# Side-chain replacements in a nanobody designed against an Hpt domain-containing protein

The starting design is a nanobody (VHH) modelled against a largely helical surface of an Hpt domain-containing protein from a Pseudomonadota bacterium.

Target: MIFNETTHTQARIDFQRFDRMVPLDHEHLRVLKGLEKPGDLVSFLSDLIQTFTRESPLSVRALHDALQAHNSSAAKYAAHQLKGLASNMGAIKLAELSEAIEIEIEDGRLPDPLNTKTVLERYRSEAIDLLVRDWKA

Starting design: QVQLQESGGGLVQPGGSLRLSCAASGSISSEFLVGWYRQAPGKQRELVAAIFENGFPYYADSVKGRFTISRDNAKNTVYLQMNSLKPEDTAVYYCTALDFREKELYWGQGTQVTVSS

Folding the sequences together gives this model.
Amino acid sequence: MIFNETTHTQARIDFQRFDRMVPLDHEHLRVLKGLEKPGDLVSFLSDLIQTFTRESPLSVRALHDALQAHNSSAAKYAAHQLKGLASNMGAIKLAELSEAIEIEIEDGRLPDPLNTKTVLERYRSEAIDLLVRDWKA
Amino acid sequence: QVQLQESGGGLVQPGGSLRLSCAASGSISSEFLVGWYRQAPGKQRELVAAIFENGFPYYADSVKGRFTISRDNAKNTVYLQMNSLKPEDTAVYYCTALDFREKELYWGQGTQVTVSS
């Protein structure tokens, strides 16, 4: 009798570890803001924030759909995309969680679709709220 | 000191394509962002596309789906593939590079792109 047939694919991510992280890397954002010049009609950083706001939910949805379909390749790709978007904006909590998810998928463990979506959406919304409030012109 | 040289500009009809290149010489840190700005006569400069050292790109809404930024690390070169060109894309295109470690911003001399019948 094989006792382990049904349990070996579930990821175990410690979300409490990530909950304690700061949402944004302020030094990264300060450097990005330094690209702005007087007279620019639309600030570079504001344009990047707008792009992140529009693109990041698409990656979260793609990840959720891939996890529901048990499509490891698509799930890894979506987690990787979300990590990249978040890292470039200094959204370090979201980026670190996305990396942890990518690693678990690479190791053959798929996280729960609903729990993963819920936490990613919370961290994404937190990052966007702070980016818009404190960094968007 | 980093020097940036753009190439690939020219005259093209609406709907056509061009590929811009930005070749870098000199010392560039491993932590950099390369961007393409454009400026039409009498208009303010705008960011068109950028690519981070991790290879992830950003695009302005006006070019998303039509332009693709990419990089070739072996040649120390960044490309901007511009498809489905419109008269509104007419501008001087400038390559820029931001070194996050040195906090220095470099600019190329620009290359003219003209889209007209």

Numbering is sequential along each chain. All structures and outcomes here come from computation, with no experimental measurement behind them.

The binder's Leu33 (CDR1) and Leu47 (framework) rest on target Phe44. In CDR2, Phe52 meets target Leu32 and Asn88, Asn54 hydrogen-bonds to that asparagine, Phe56 lies against target His80, Gln81 and Gly84, and Tyr58 touches target Leu48 and Thr51. In CDR3, Leu98, Phe100 and Leu105 together cover target His28, Val31, Leu32 and Leu35, while Lys103 forms a salt bridge with target Glu27. Each mutant is built on and compared with the current lead, initially this design.

1. F52M with L98V performs about level with the starting design in silico and is not retained. Met52 keeps target Asn88 but loses target Leu32, while Val98 preserves the leucine's contacts. The pose shifts, breaking the Asn54 hydrogen bond and bringing Phe56 onto target Leu85, which may offset the losses.

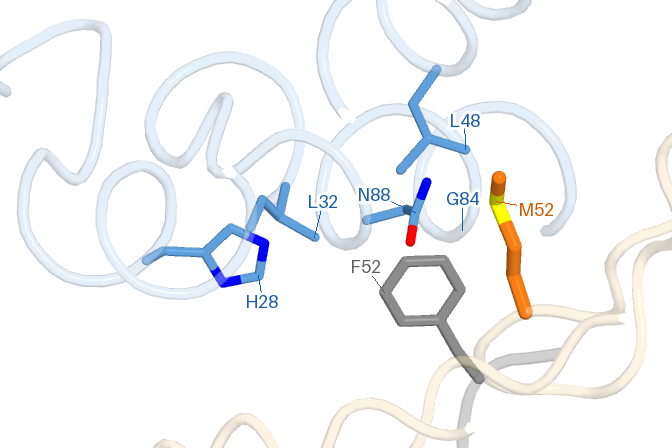
F52M (old side chain gray, new orange) with target residues in blue, including Leu32 and Asn88. These views use one predicted model apiece and draw its polar contacts as dashes; only those that persist from model to model count as bonds in the text.

2. F52L with F100L is computed to be strongly unfavorable. Both binder rings originally touch target Leu32, and smaller leucines may cover it less well. The mutant has no reliable pose to test this against.

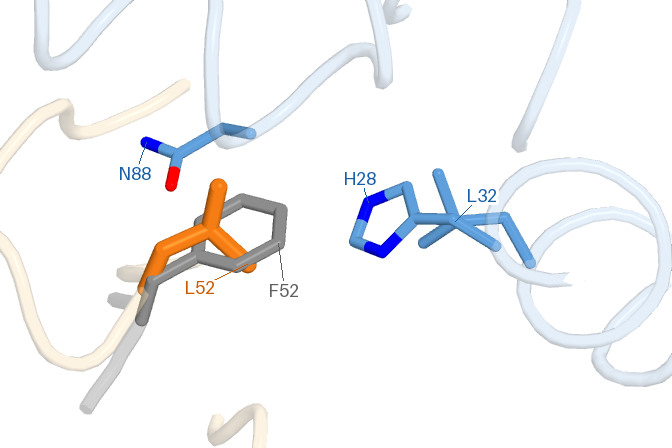
F52L laid onto the earlier design's pose, with target His28, Leu32 and Asn88.

3. N54A with F100Y underperforms in silico. Alanine cannot form the side-chain hydrogen bond to target Asn88, and tyrosine adds a hydroxyl to a ring that lay against nonpolar target Val31 and Leu32. Either could matter, but the mutant's placement is uncertain.

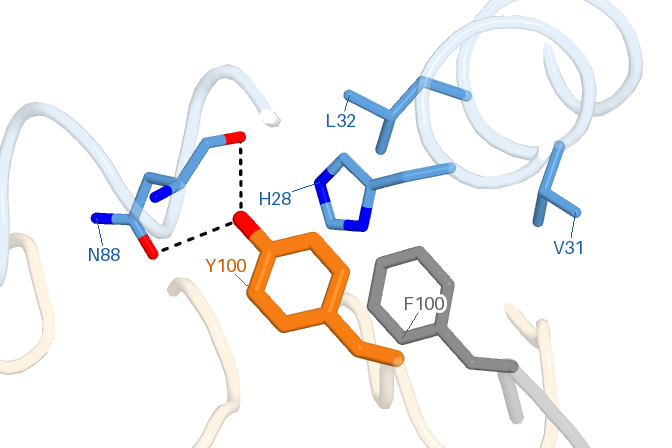
F100Y with target His28, Val31 and Leu32.

4. F52G with Y58H is computed to be unfavorable. Glycine removes the ring that met target Leu32, and histidine offers target Leu48 a smaller, more polar partner. Without a dependable pose, lost packing is only an inference.

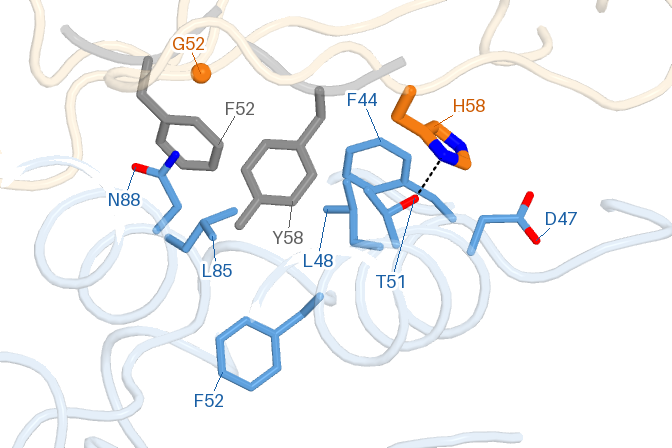
Y58H and F52G with target Leu48, Thr51 and Asn88.

5. The mutant carrying F52Q and Y58T underperforms severely in silico. Two aromatic CDR2 contacts give way to smaller polar side chains, plausibly ill-suited to target Leu32 and Leu48, although the new arrangement is unresolved.

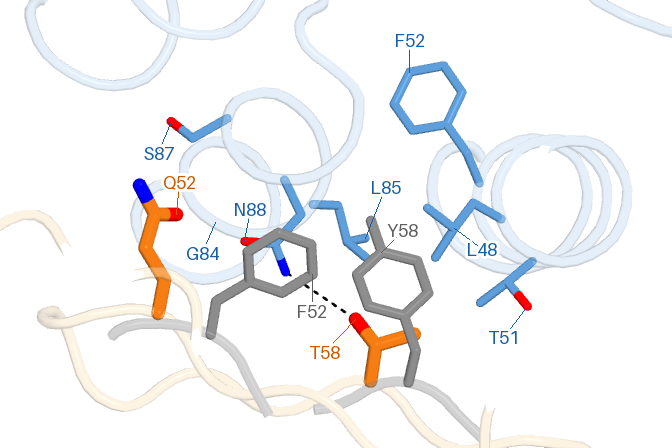
Y58T and F52Q with target Leu48, Thr51 and Asn88.

6. L33P with F56R is computed to be highly unfavorable. Proline may distort CDR1 where leucine met target Phe44, and arginine puts a charge where a ring lay against target Gly84. No trustworthy pose emerges to distinguish these explanations.

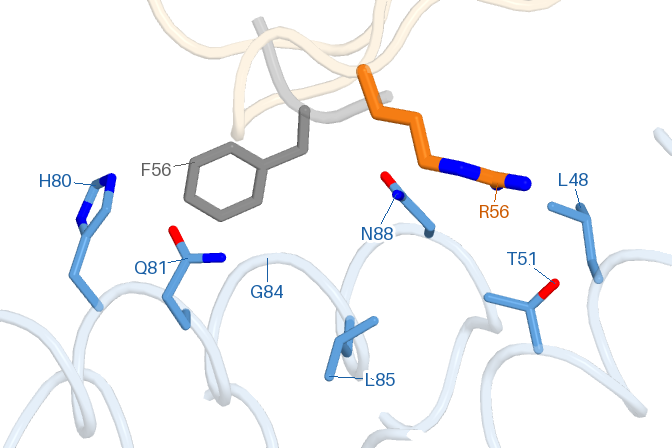
F56R with target His80, Gln81 and Gly84.

7. N54D with Y58W outperforms the starting design by a wide margin in silico and becomes the current lead. The pose shifts, with Asp54 keeping the hydrogen bond to target Asn88. Trp58 retains target Leu48, exchanges target Thr51 for Phe44, and hydrogen-bonds to target Asp47. Indole's broad face and NH donor seem suited to this mixed surface, though neither replacement is tested alone.

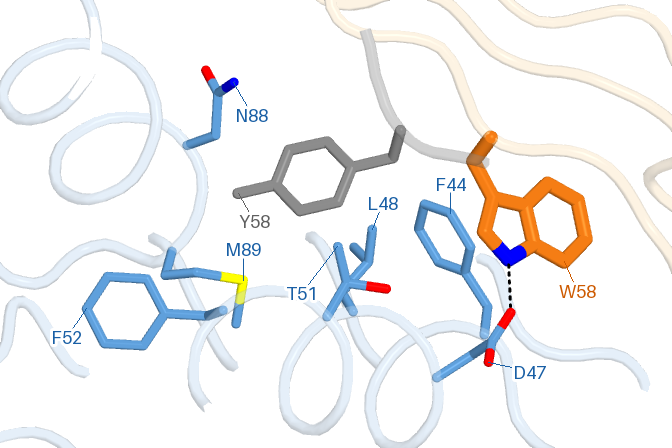
Y58W with target Phe44, Asp47, Leu48 and Thr51.

8. F52I with K103P greatly underperforms the new lead in silico. In the lead, Phe52 spans target Leu32, Leu48 and Asn88, and Lys103 lies along target Glu27 and Val31. Branched isoleucine may fit poorly and proline may bend CDR3, but the mutant cannot be placed reliably.

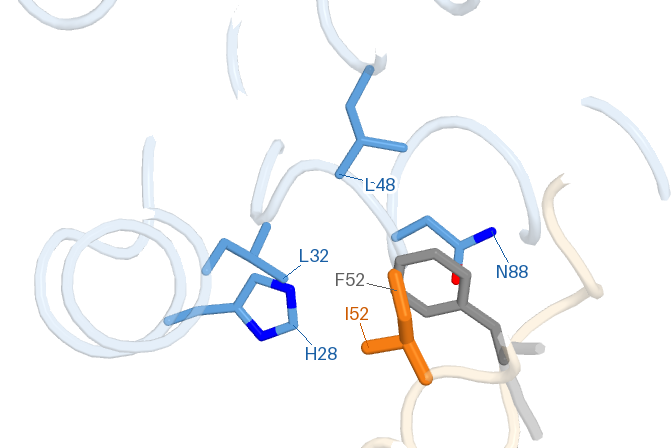
F52I with target Leu32, Leu48 and Asn88.

9. E102T with K103Y is computed to be favorable, and both are carried forward. Position 102 makes no consistent target contact before or after. Tyr103 meets target Glu27 and Val31 as lysine did, perhaps with a broader surface. Elsewhere, framework Gln44 gains target Lys37 and Phe100 loses target Val31.

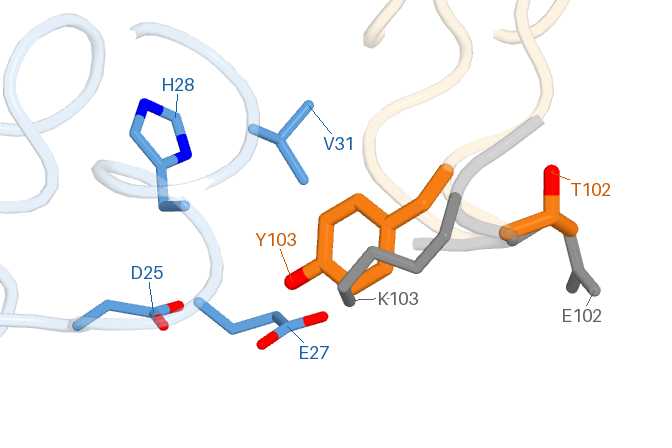
K103Y and E102T with target Glu27, His28 and Val31.

10. A50V with F100H is computed to be strongly unfavorable. Val50 rests on target Phe44, which alanine only grazed, but His100 loses target Leu32 and scarcely reaches target His28. Gln44 also leaves target Lys37. Lost packing at position 100 may outweigh the new contact.

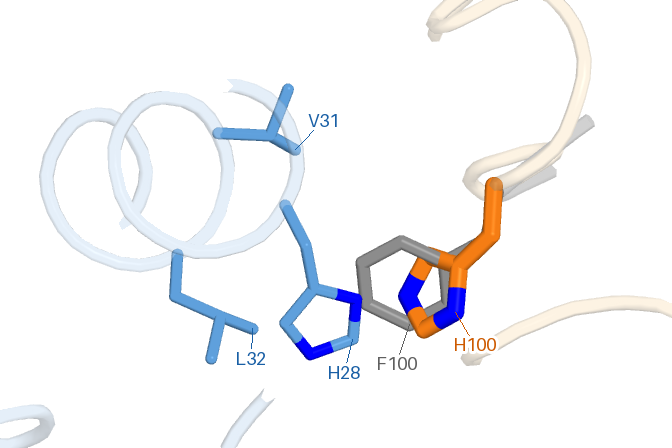
F100H with target His28, Val31 and Leu32.

11. F56Y with F100L underperforms the current lead in silico. Tyr56 touches target Thr51, as Phe56 does in the lead, while Leu100 keeps target His28 but misses target Leu32. Trp58 also loses target Leu48, and gains elsewhere, including Phe52 on target Phe44, apparently fail to compensate.

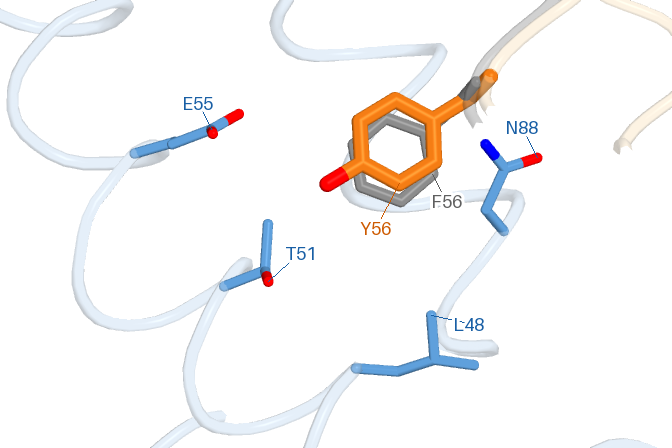
F56Y with target Leu48, Thr51 and Glu55.

12. E31N with F56L outperforms the current lead in silico and takes its place. Neither residue at position 31 contacts the target persistently, and Leu56 keeps target Thr51, so a ring appears unnecessary there. Trp58 adds packing against target Asp47, but the contacts explain the gain only partly.

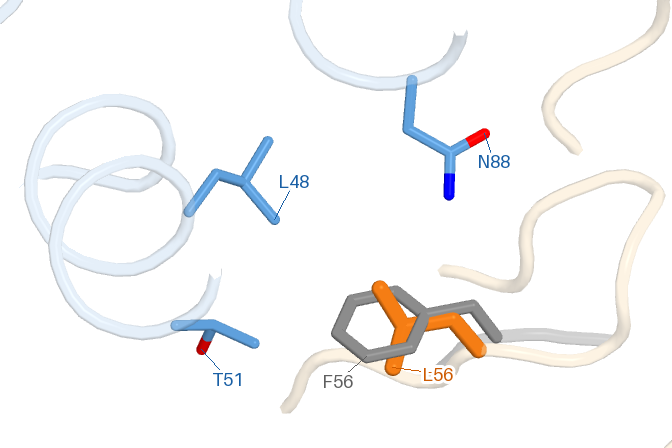
F56L with target Leu48, Thr51 and Asn88.

13. F100V with L105Y is computed to be very unfavorable. Val100 loses target Leu32 and only brushes target His28, while Tyr105 gives up the leucine's contact with target Leu35. Both changes reduce CDR3's coverage of this helix, a likely cause.

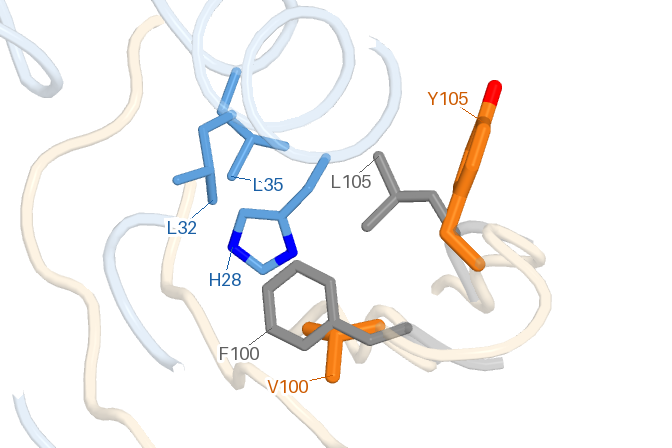
F100V and L105Y with target His28, Leu32 and Leu35.

14. The mutant with A50F and F100N underperforms heavily in silico. Phe50 reaches target Leu35 and Phe44, but binder Leu33 loses the latter, suggesting crowding. Small, polar Asn100 leaves target Leu32 and makes only glancing contact with target His28.

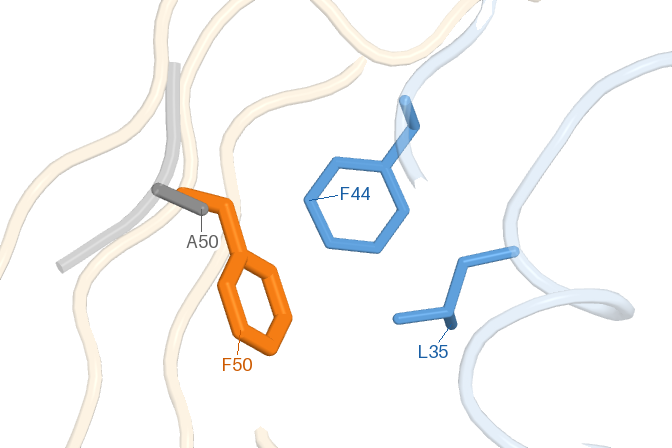
A50F with target Leu35 and Phe44.

15. Y103R with L105I is computed to be highly unfavorable. Arg103 keeps the tyrosine's partners and adds a salt bridge to target Glu27, whereas Ile105 nearly loses target Leu35. The ion pair may be too little compensation for poorer nonpolar fit.

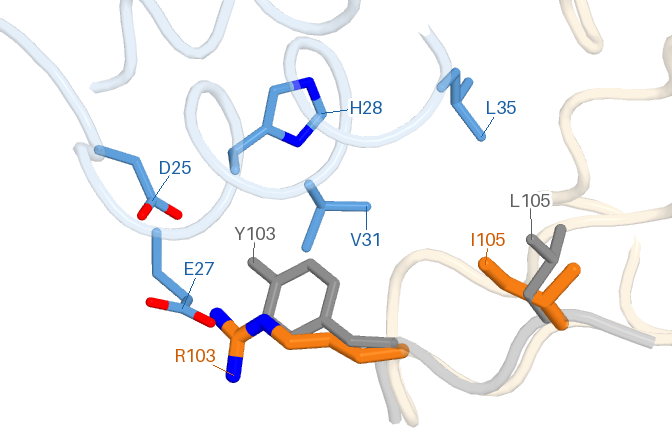
Y103R and L105I with target Glu27, Val31 and Leu35.

16. A50V with L98F underperforms by a large margin in silico. Val50 again meets target Phe44, which Leu33 abandons for target Leu35. Phe98 keeps target Val31 but loses target Leu35. Although Phe100 regains target Val31, the added bulk seems to rearrange the packing without improving it.

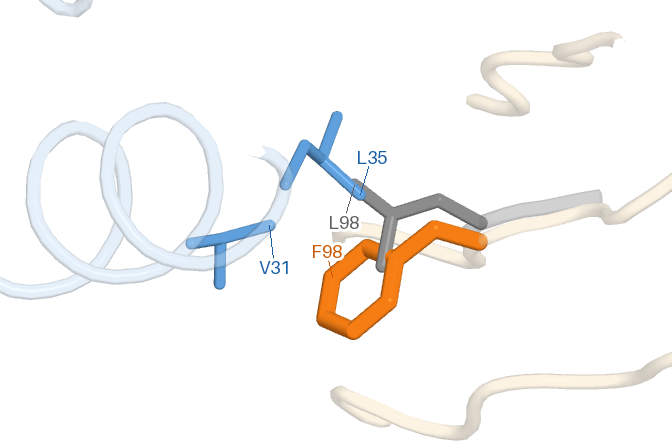
L98F with target Val31 and Leu35.

17. F52D with Y59R is computed to be strongly unfavorable. Tyr59 only skims target Asp47, whereas Phe52 sits against target Leu32 and Leu48, where burying a carboxylate would probably be costly. The mutant's own contacts are too uncertain to assign.

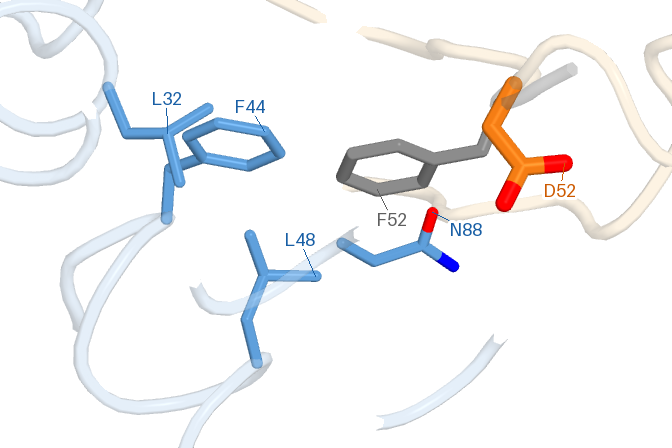
F52D laid onto the earlier design's pose, with target Leu32, Leu48 and Asn88.

18. W58Y with F100L greatly underperforms the current lead in silico. Tyr58 loses target Leu48 and the hydrogen bond to target Asp47, and Leu100 again misses target Leu32. A new salt bridge from framework Lys64 to target Asp47 does not rescue it. The drop exceeds that of mutant 11, which shares F100L, suggesting that Trp58 matters, although the backgrounds differ.

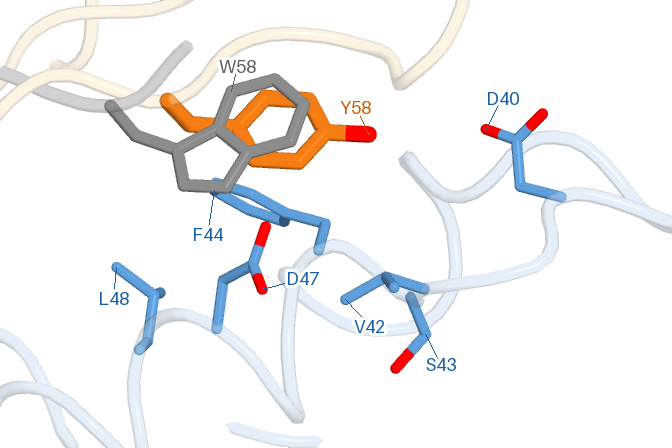
W58Y with target Phe44, Asp47 and Leu48.

The best design overall is mutant 12, carrying E31N, N54D, F56L, Y58W, E102T and K103Y. It far outperforms the starting design in silico, and its interface is predicted with confidence. Its framework also takes part: Tyr37 hydrogen-bonds to the backbone of target Leu35, and Glu46 forms a salt bridge with target Lys37.

Final design: QVQLQESGGGLVQPGGSLRLSCAASGSISSNFLVGWYRQAPGKQRELVAAIFEDGLPWYADSVKGRFTISRDNAKNTVYLQMNSLKPEDTAVYYCTALDFRTYELYWGQGTQVTVSS

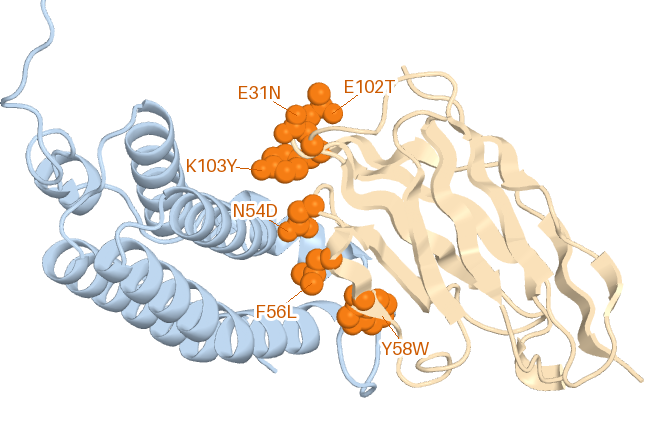
The final complex, with the target pale blue, the binder pale orange and side chains that differ from the start as orange spheres.

Against this target, the predictions favor close nonpolar packing supported by hydrogen bonds, although paired replacements leave each individual preference an inference. In CDR2 they favor Trp58 against target Phe44, Asp47 and Leu48, Phe52 against target Leu32 and Leu48, and a hydrogen-bonding partner for target Asn88, such as Asp54. Leucine suffices at position 56. In CDR3 they favor Phe100 over target His28 and Leu32, Tyr103 along target Glu27 and Val31, and leucines at 98 and 105 on target Leu35. Binder Leu33 and Leu47 complete the packing around target Phe44.

The predictions disfavor every mutant that replaces Phe100, and every one that replaces binder Phe52 except with methionine. They also argue against enlarging Ala50, placing proline at positions 33 or 103, and giving up nonpolar contact for an extra salt bridge.